Swapping Side Chains in a Minibinder Against a DUF1573 Domain-Containing Protein

Target, a DUF1573 domain-containing protein from Bacteroidota: MFLAAMTIQAQDKPATPHDSIVFAATTHDYGTIVQASDGSCVFAFTNKGKAPIVLNDVKASCGCTVPEWTRTPVAPGEKGSIKVTYNTNNIGAFTKSITVNSNAVNSPLVLIIKGTVTAKQ
Starting binder, a minibinder of 75 residues: SLSFLRELFRSGKLTPAEAFDLAYDEAVDRGDYEEFEEVMREYFRENGLEQFLKPIDDVEDNFEEEARERAARRQ

Here is the predicted structure of the unmutated complex.
Amino acid sequence: MFLAAMTIQAQDKPATPHDSIVFAATTHDYGTIVQASDGSCVFAFTNKGKAPIVLNDVKASCGCTVPEWTRTPVAPGEKGSIKVTYNTNNIGAFTKSITVNSNAVNSPLVLIIKGTVTAKQ
Amino acid sequence: SLSFLRELFRSGKLTPAEAFDLAYDEAVDRGDYEEFEEVMREYFRENGLEQFLKPIDDVEDNFEEEARERAARRQ
């Protein structure tokens, strides 16, 4: 009982406790995938704040990466998502960033996709 | 060396994400993840941007492969 309370009482973590947009994961690793395979993945987030979250803009580091995101306000306690599609016709190792701009106190955020595309054979 | 990035970042002309992307690309061209890490951790910590520290660690594995591929293309 008290050990759990002590964990709760350790109030300040490196990440701020008032972060309002919280992603389940901020990096997606495709591993090794074959050229022309499905390059999509989804970054799910939760609104841990007290006001609705609006994603104002989501921008990838290159045109080879196309984001689609929740366009409606996400109420406190609710979830939203950002779907990212990488162009897997580009052979080779890749690392691409996606910048998430919102009204959240911890905006902007960076999401990462990475992997290696091999030629068909 | 990536030292020129420190001056560029201090100019204030880049968003933090643009700075990350530029530094990553330059570091891959040079094959120097350690200097990328040093420069970017310094920049993000000085500016209170701790949310960008994890992405630095998360890209290390792929960095090495990208750097090898890019070096091979120059030959």
């Amino acid at each position: 009982m008290f050990l759990a309370a002590m964990t709760i009482q350790a109030q300040d973590k490196p990440a701020t406790p008032h972060d309002s947009i919280v992603f389940a994961a901020t990096t997606h690793d495709y591993g090794t995938i074959v050229q022309a395979s499905d390059g999509s993945c989804v970054f799910a987030f939760t609104n841990k704040g007290k006001a609705p979250i609006v994603l104002n803009d989501v921008k990838a580091s290159c045109g080879c990466t196309v984001p689609e995101w929740t366009r409606t306000p996400v109420a406190p306690g609710e979830k939203g998502s950002i779907k990212v599609t990488y162009n897997t016709n580009n052979i080779g190792a890749f690392t691409k960033s996606i910048t998430v701009n919102s009204n959240a106190v911890n905006s902007p955020l960076v999401l990462i996709i990475k992997g290696t595309v091999t030629a068909k054979q | 060396s990536l030292s020129f990035l420190r001056e560029l970042f201090r100019s204030g002309k880049l968003t933090p994400a643009e700075a990350f992307d530029l530094a990553y690309d330059e570091a891959v061209d040079r094959g120097d993840y350690e200097e990328f890490e040093e420069v970017m951790r310094e920049y993000f910590r000085e500016n209170g941007l701790e949310q960008f520290l994890k992405p630095i660690d998360d890209v290390e594995d792929n960095f090495e492969e990208e750097a090898r591929e890019r070096a091979a293309r120059r030959q």

Every structure and every binding outcome here is computed, not measured.

The binder sits on a surface built mostly from the target's strands. Three stretches matter: Ala93 to Thr99, Leu109 to Thr116, and the loop from Asn106 to Pro108. Target Thr27, Asp29, Lys59 and Ser61 lie around them. The site mixes greasy side chains, such as Val110 and Ile112, with hydroxyls, lysines and exposed backbone.

The binder meets it mainly with two helices and a loop. On helix 2, Ala17 packs against target Thr99, Phe20 against Ile112, and Tyr24 against Thr95. In the loop, Gln51 and Phe52 reach Pro108 and its neighbors. On helix 4, Pro55 and Val59 cover Ile112, while Asp58, Asn62, Glu65, Glu66 and Glu69 run along the strands.

Each trial changes one or two binder residues in the best design so far, called the incumbent. A swap is carried forward only if its trial produces a new incumbent. Try to guess each outcome before reading on.

Trial 1. The swap is S3A, on helix 1. Ser3 has no steady contact with the target. With S3A in place, the binder is predicted to match the incumbent, so the starting design stays. Ala3 touches nothing on the target either, which probably explains why so little changes.

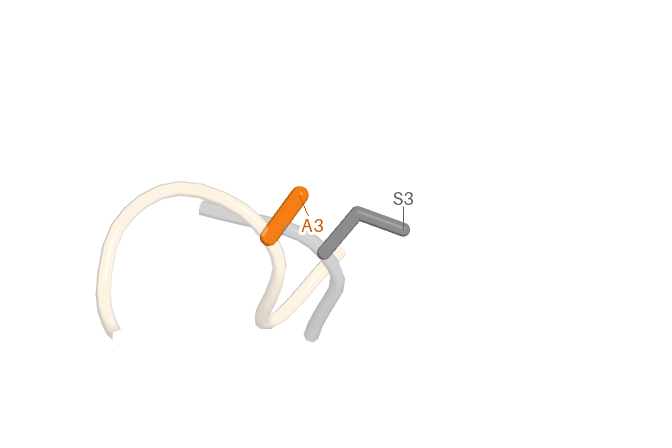
Close-up of S3A, with the old side chain gray and the new one orange; target residues would be blue, but none is close enough to be drawn. Dashes in these pictures mark polar contacts in a single prediction; the text follows the consensus of the predictions, so the two can differ.

Trial 2. The swap is F20M, on helix 2, where Phe20 packs on target Ile112. Should F20M be adopted, the target is predicted to be held far more weakly, and the incumbent stands. The model finds no dependable placement for this variant, so new contacts can't be read. Methionine is also greasy, so the likely loss is the aromatic ring.

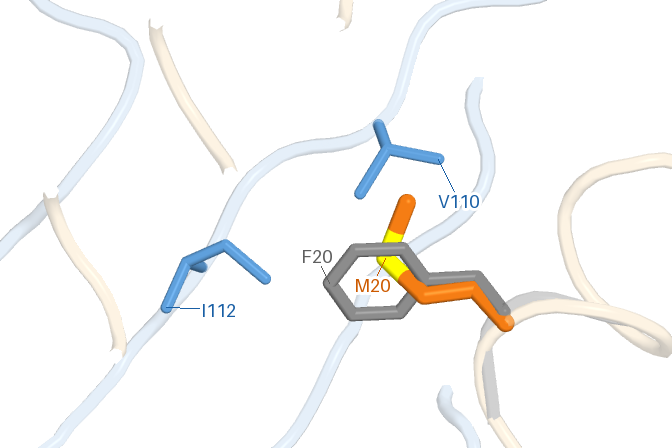
Close-up of F20M, laid onto the earlier design's pose, with target Val110 and Ile112.

Trial 3. Two swaps come together: F52N in the loop and E69Q on helix 4. Phe52 packs on target Pro108 and Val110; Glu69 packs on Gly92 and Ala93 and hydrogen-bonds to the backbone of Ala93. Modeling suggests that, upon F52N and E69Q, the binder gains a great deal of affinity for the target. Both swaps are kept in a new incumbent. Asn52 now hydrogen-bonds to the backbone of Pro108 and Val110 and packs on Leu109 and Val110, while Gln69 keeps the hydrogen bond to Ala93. Gln51 also gains a bond to the backbone of Asn106. The polar Asn52 plausibly suits this exposed backbone, but the trial can't divide the credit.

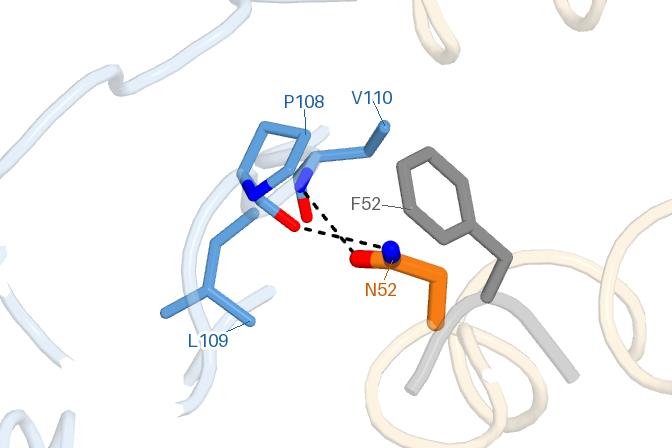
Close-up of F52N, with target Pro108, Leu109 and Val110.

Trial 4. The swap is N52L, replacing the loop asparagine that bonds to the backbone of target Pro108 and Val110. The N52L variant is predicted to bind less strongly, and Asn52 stays. Leu52 still packs on Leu109 and Val110 but makes no hydrogen bond, and Gln51 loses its bond to Asn106. Leucine's side chain can't hydrogen-bond, which likely accounts for the drop.

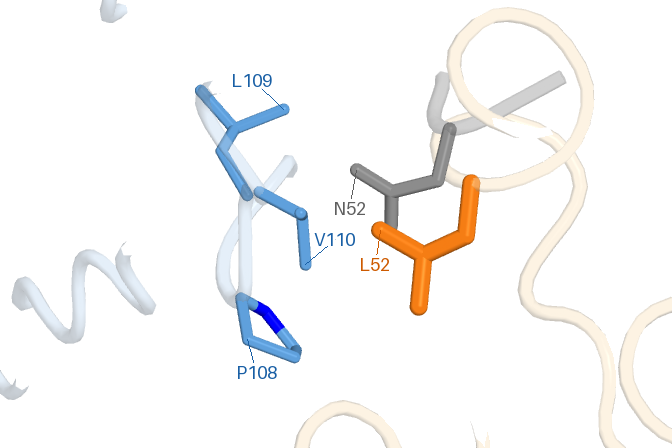
Close-up of N52L, with target Pro108, Leu109 and Val110.

Trial 5. The swaps are Q51M in the loop and E65G on helix 4. Gln51 hydrogen-bonds to the backbone of target Asn106 and Pro108 and packs on Leu109; Glu65 packs on Ala93. Entry note: the variant with Q51M and E65G is predicted to bind the target less tightly than the incumbent, which remains. Met51 packs on Asn106, Ser107 and Leu109 without those hydrogen bonds, and Gly65 has no steady contact. Binder Glu66 and Gln69 each lose a bond to the target's backbone, though Asn62 gains one to Thr95. Lost polar contact at position 51 may contribute, but the two swaps aren't separated.

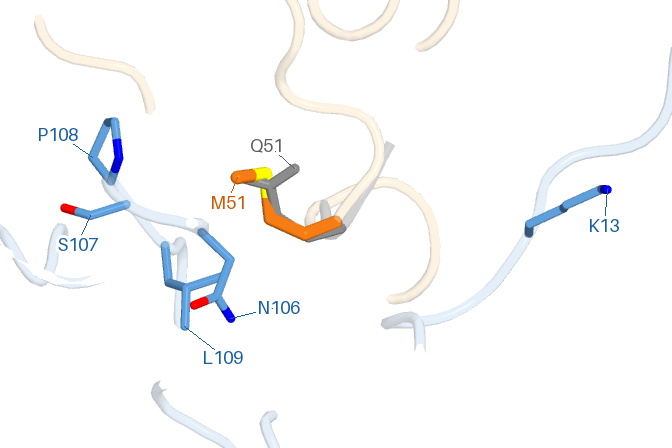
Close-up of Q51M, with target Lys13, Asn106, Ser107, Pro108 and Leu109.

Trial 6. The swaps are P16L and D21M, both on helix 2. Pro16 packs on target Pro108, and Asp21 hydrogen-bonds to Ser61 and Ser97. With P16L and D21M in place, the binder is predicted to underperform the incumbent by a wide margin, so neither is kept. No trustworthy pose emerges. Methionine can't replace aspartate's hydrogen bonds, a plausible part of the loss, though P16L may share the blame.

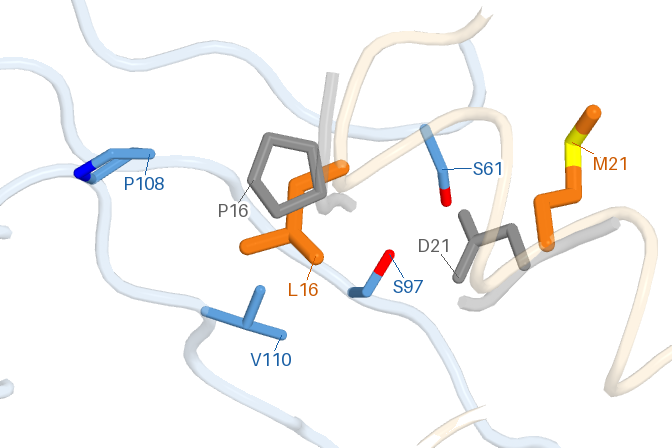
Close-up of P16L and D21M, laid onto the earlier design's pose, with target Ser61, Ser97, Pro108 and Val110.

Trial 7. The swaps are K13D in a loop and E65R on helix 4. Lys13 has no steady target contact, and Glu65 packs on target Ala93. Should K13D and E65R be adopted, the target is predicted to be held more tightly, and both enter the new incumbent. Asp13 still touches nothing steadily, and Arg65 packs on Ala93 as glutamate did. Asn62 gains a hydrogen bond to Thr95, but the same gain accompanied a loss in trial 5. The contacts don't really explain this improvement.

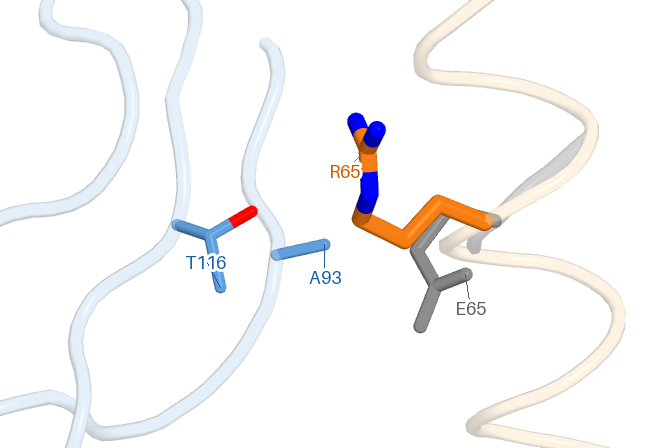
Close-up of E65R, with target Ala93 and Thr116.

Trial 8. The swaps are D21M on helix 2 and R45K on helix 3. Asp21 hydrogen-bonds to target Ser61 and Ser97, while Arg45 only grazes target Gln11 and Asp12. Modeling suggests that, upon D21M and R45K, the binder loses much of its affinity for the target, and the incumbent holds. Again the pose is unreliable. R45K keeps the positive charge at a marginal contact, so the lost aspartate is the likelier problem, though not a proven one.

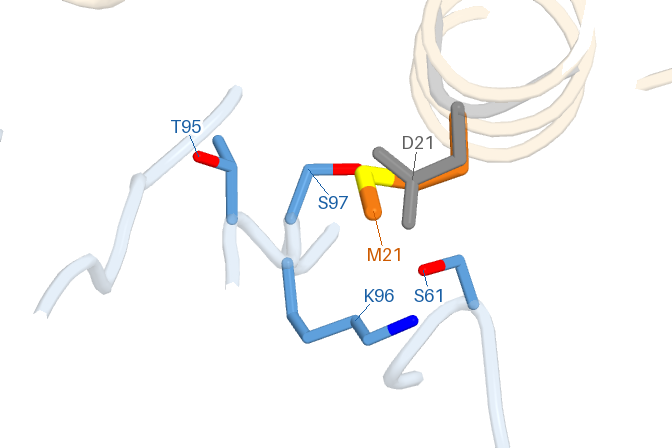
Close-up of D21M, laid onto the earlier design's pose, with target Ser61, Thr95, Lys96 and Ser97.

Trial 9. The swaps are E18Q on helix 2 and D61H on helix 4. Glu18 forms a salt bridge with target Lys59. Asp61 forms one with Lys114, although it also sits near the like-charged Asp29. The variant with E18Q and D61H is predicted to bind less strongly, so both acids stay. Gln18 has only a slight brush with Ser61, and His61 makes no steady contact. Losing two salt bridges is a reasonable explanation, with the share of each unknown.

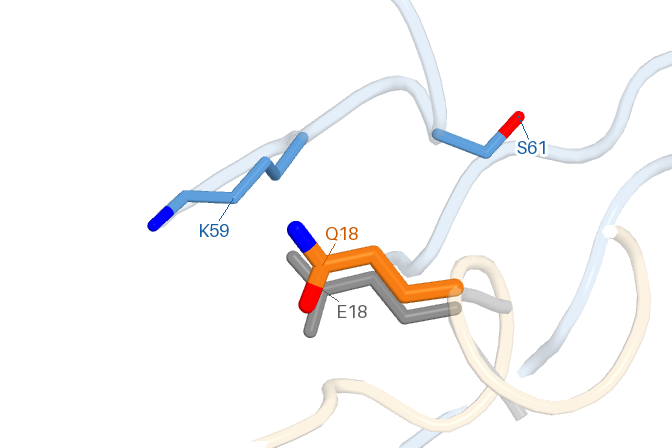
Close-up of E18Q, with target Lys59 and Ser61.

Trial 10. The swap is D58A, on helix 4. Asp58 hydrogen-bonds to target Thr27 and packs on it, while its backbone bonds to Lys114. Entry note: the D58A variant is predicted to bind the target less tightly than the incumbent, which is unchanged. Ala58 keeps the packing and the backbone bond but not the bond to Thr27. That missing polar contact is the probable cause.

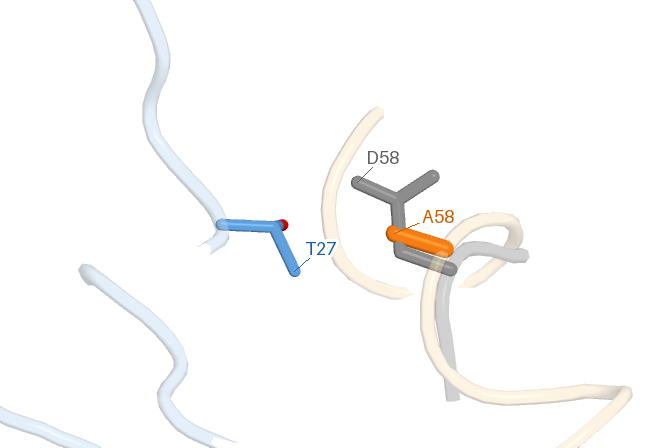
Close-up of D58A, with target Thr27.

Trial 11. The swap is Y24H, on helix 2, where Tyr24 both packs on and hydrogen-bonds to target Thr95. With Y24H in place, the binder is predicted to fall far short of the incumbent, so tyrosine stays. The model offers no reliable pose to inspect. Histidine is aromatic too, but smaller and more polar, and probably fills this spot poorly.

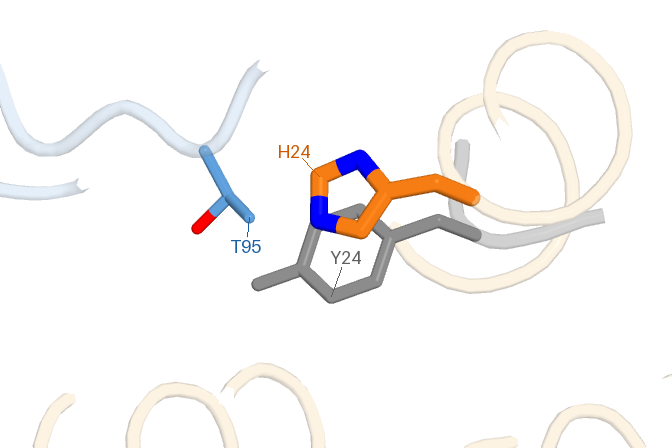
Close-up of Y24H, laid onto the earlier design's pose, with target Thr95.

Trial 12. The swaps are N52L in the loop and P55Q on helix 4. Asn52 bonds to the backbone of target Pro108 and Val110, and Pro55 packs on Ile112. Should N52L and P55Q be adopted, the target is predicted to be held far more weakly, and the incumbent remains. The variant's placement is too uncertain to read. N52L alone cost less in trial 4, so putting polar glutamine near Ile112 may add to the harm.

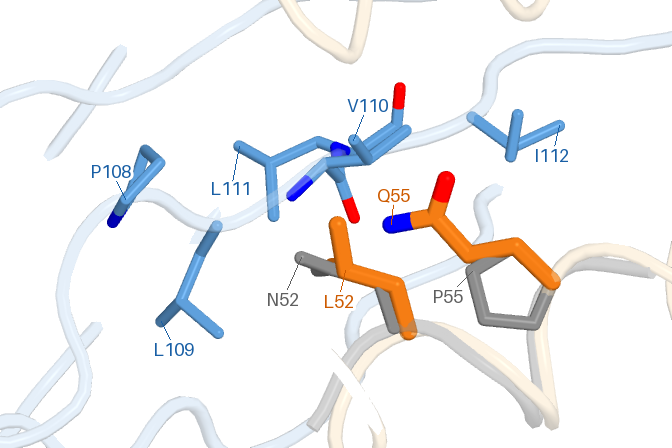
Close-up of N52L and P55Q, laid onto the earlier design's pose, with target Pro108, Leu109, Val110, Leu111 and Ile112.

Trial 13. The swap is F44L, on helix 3, where Phe44 packs on target Val110. Modeling suggests that, upon F44L, the binder loses a great deal of affinity for the target, so Phe44 stays. No credible pose is available. Leucine is greasy but smaller and not aromatic, which may leave Val110 less well covered.

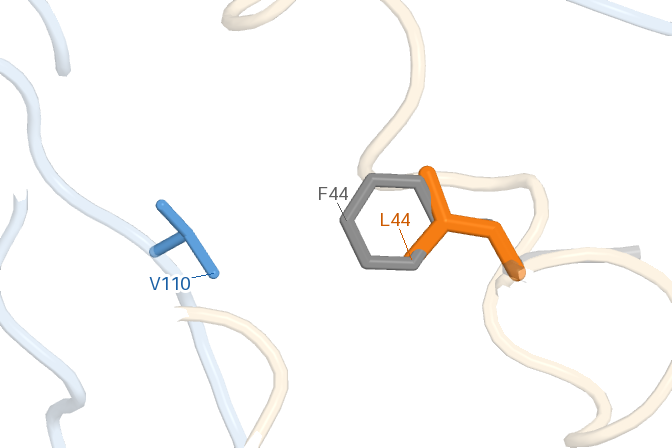
Close-up of F44L, laid onto the earlier design's pose, with target Val110.

Trial 14. The swap is T15D, in the loop before helix 2, where Thr15 packs on target Thr99. The T15D variant is predicted to bind more strongly, and it becomes the new incumbent. Asp15 keeps the packing and adds a hydrogen bond to Thr99; on helix 4, Gln69 now packs on Ala93. The added polar contact is the simplest explanation.

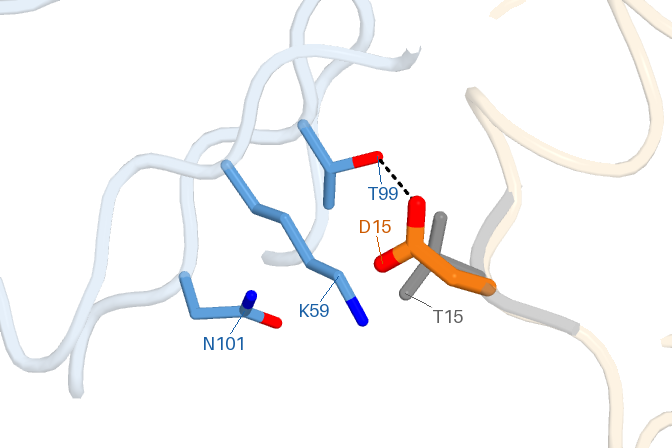
Close-up of T15D, with target Lys59, Thr99 and Asn101.

Trial 15. The swaps are V59Q and R65K, both on helix 4. Val59 packs on target Thr95 and Ile112, and Arg65 packs on Ala93. Entry note: the variant with V59Q and R65K is predicted to bind the target less tightly than the incumbent, which stays. Gln59 bonds to Thr27 and Lys114 but no longer packs on Thr95; Lys65 keeps Ala93 and adds a bond to Thr116. Meanwhile Glu18 loses its salt bridge, Pro55 its packing, and Asp58 its bond to Thr27. The new bonds apparently don't repay these losses, and neither swap can be singled out.

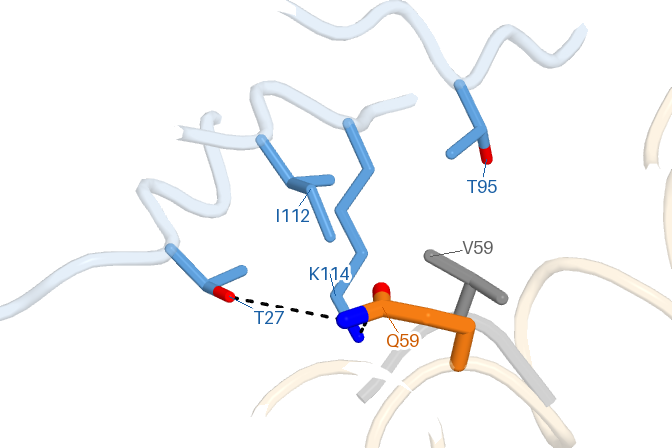
Close-up of V59Q, with target Thr27, Thr95, Ile112 and Lys114.

Trial 16. The swap is F20T, on helix 2, where Phe20 packs on target Ser97 and Ile112. With F20T in place, the binder is predicted to underperform the incumbent, so Phe20 stays. Thr20 touches Ser97 but not Ile112, and binder Ala17, Asn62 and Glu66 each lose a hydrogen bond. Like methionine in trial 2, threonine lacks the aromatic ring. Why methionine is predicted to fare even worse isn't clear from the contacts.

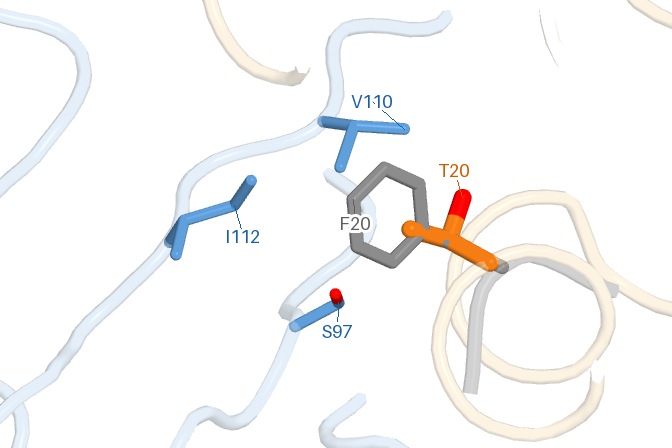
Close-up of F20T, with target Ser97, Val110 and Ile112.

Trial 17. The swaps are Q51L in the loop and D61N on helix 4. Gln51 bonds to the backbone of target Asn106 and Pro108, and Asp61 forms a salt bridge with Lys114 while sitting near Asp29. Should Q51L and D61N be adopted, the target is predicted to be held far more weakly, and the incumbent stands. Leu51 only packs on Asn106, and Asn61 has no steady contact. Lost hydrogen bonds and a lost salt bridge both fit the result, in unknown proportion.

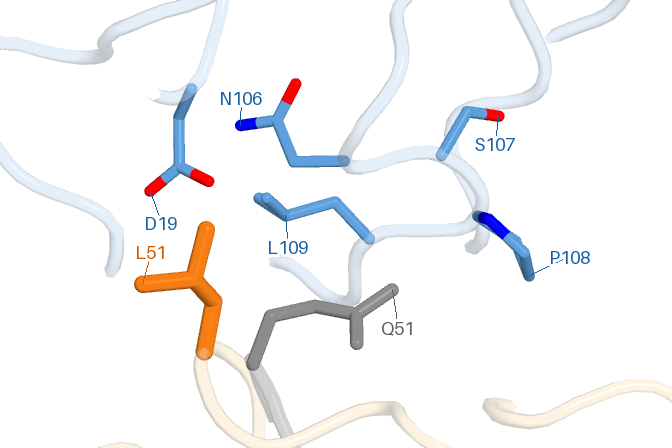
Close-up of Q51L, with target Asp19, Asn106, Ser107, Pro108 and Leu109.

The overall best is therefore the design from trial 14, carrying K13D, T15D, F52N, E65R and E69Q. It is predicted to bind far more strongly than the starting design.

Final design: SLSFLRELFRSGDLDPAEAFDLAYDEAVDRGDYEEFEEVMREYFRENGLEQNLKPIDDVEDNFEREARQRAARRQ

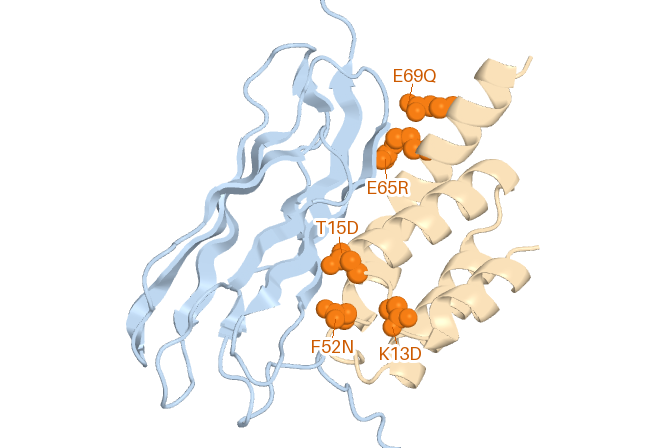
The whole final complex, with the target pale blue, the binder pale orange, and the side chains that differ from the start shown as orange spheres.

What this target wants from a binder

The predictions favor aromatic side chains at three binder positions: Phe20 over target Ile112, Tyr24 at Thr95, and Phe44 on Val110. Each replacement tried there was predicted to do worse, even the greasy ones. Pro55 and Val59 also cover Ile112, and polar glutamine looks unpromising at both, though only paired trials tested it.

Around the loop at Asn106 to Pro108, the predictions favor side chains that can hydrogen-bond to exposed backbone. Asn52 beats leucine directly. Gln51 looks valuable too, since both greasy replacements came with predicted losses, always beside a second swap.

Acids suit the rim. Asp58 at Thr27 and Asp15 at Thr99 each have support from a single-swap trial. Asp21 at Ser61 and Ser97, Glu18 at Lys59, and Asp61 at Lys114 are backed only by paired trials. Asp61 also carries a drawback, its closeness to target Asp29.

Position 65 is less settled. Arginine arrived with a predicted gain, while glycine and lysine arrived with losses, each time with a partner. Position 3, which has no steady target contact, seems free to vary, at least to alanine.

The main thing to avoid, on these predictions, is trading a polar contact for grease where the target shows backbone, hydroxyls or lysines, or trimming an aromatic ring where it shows Val110 or Ile112.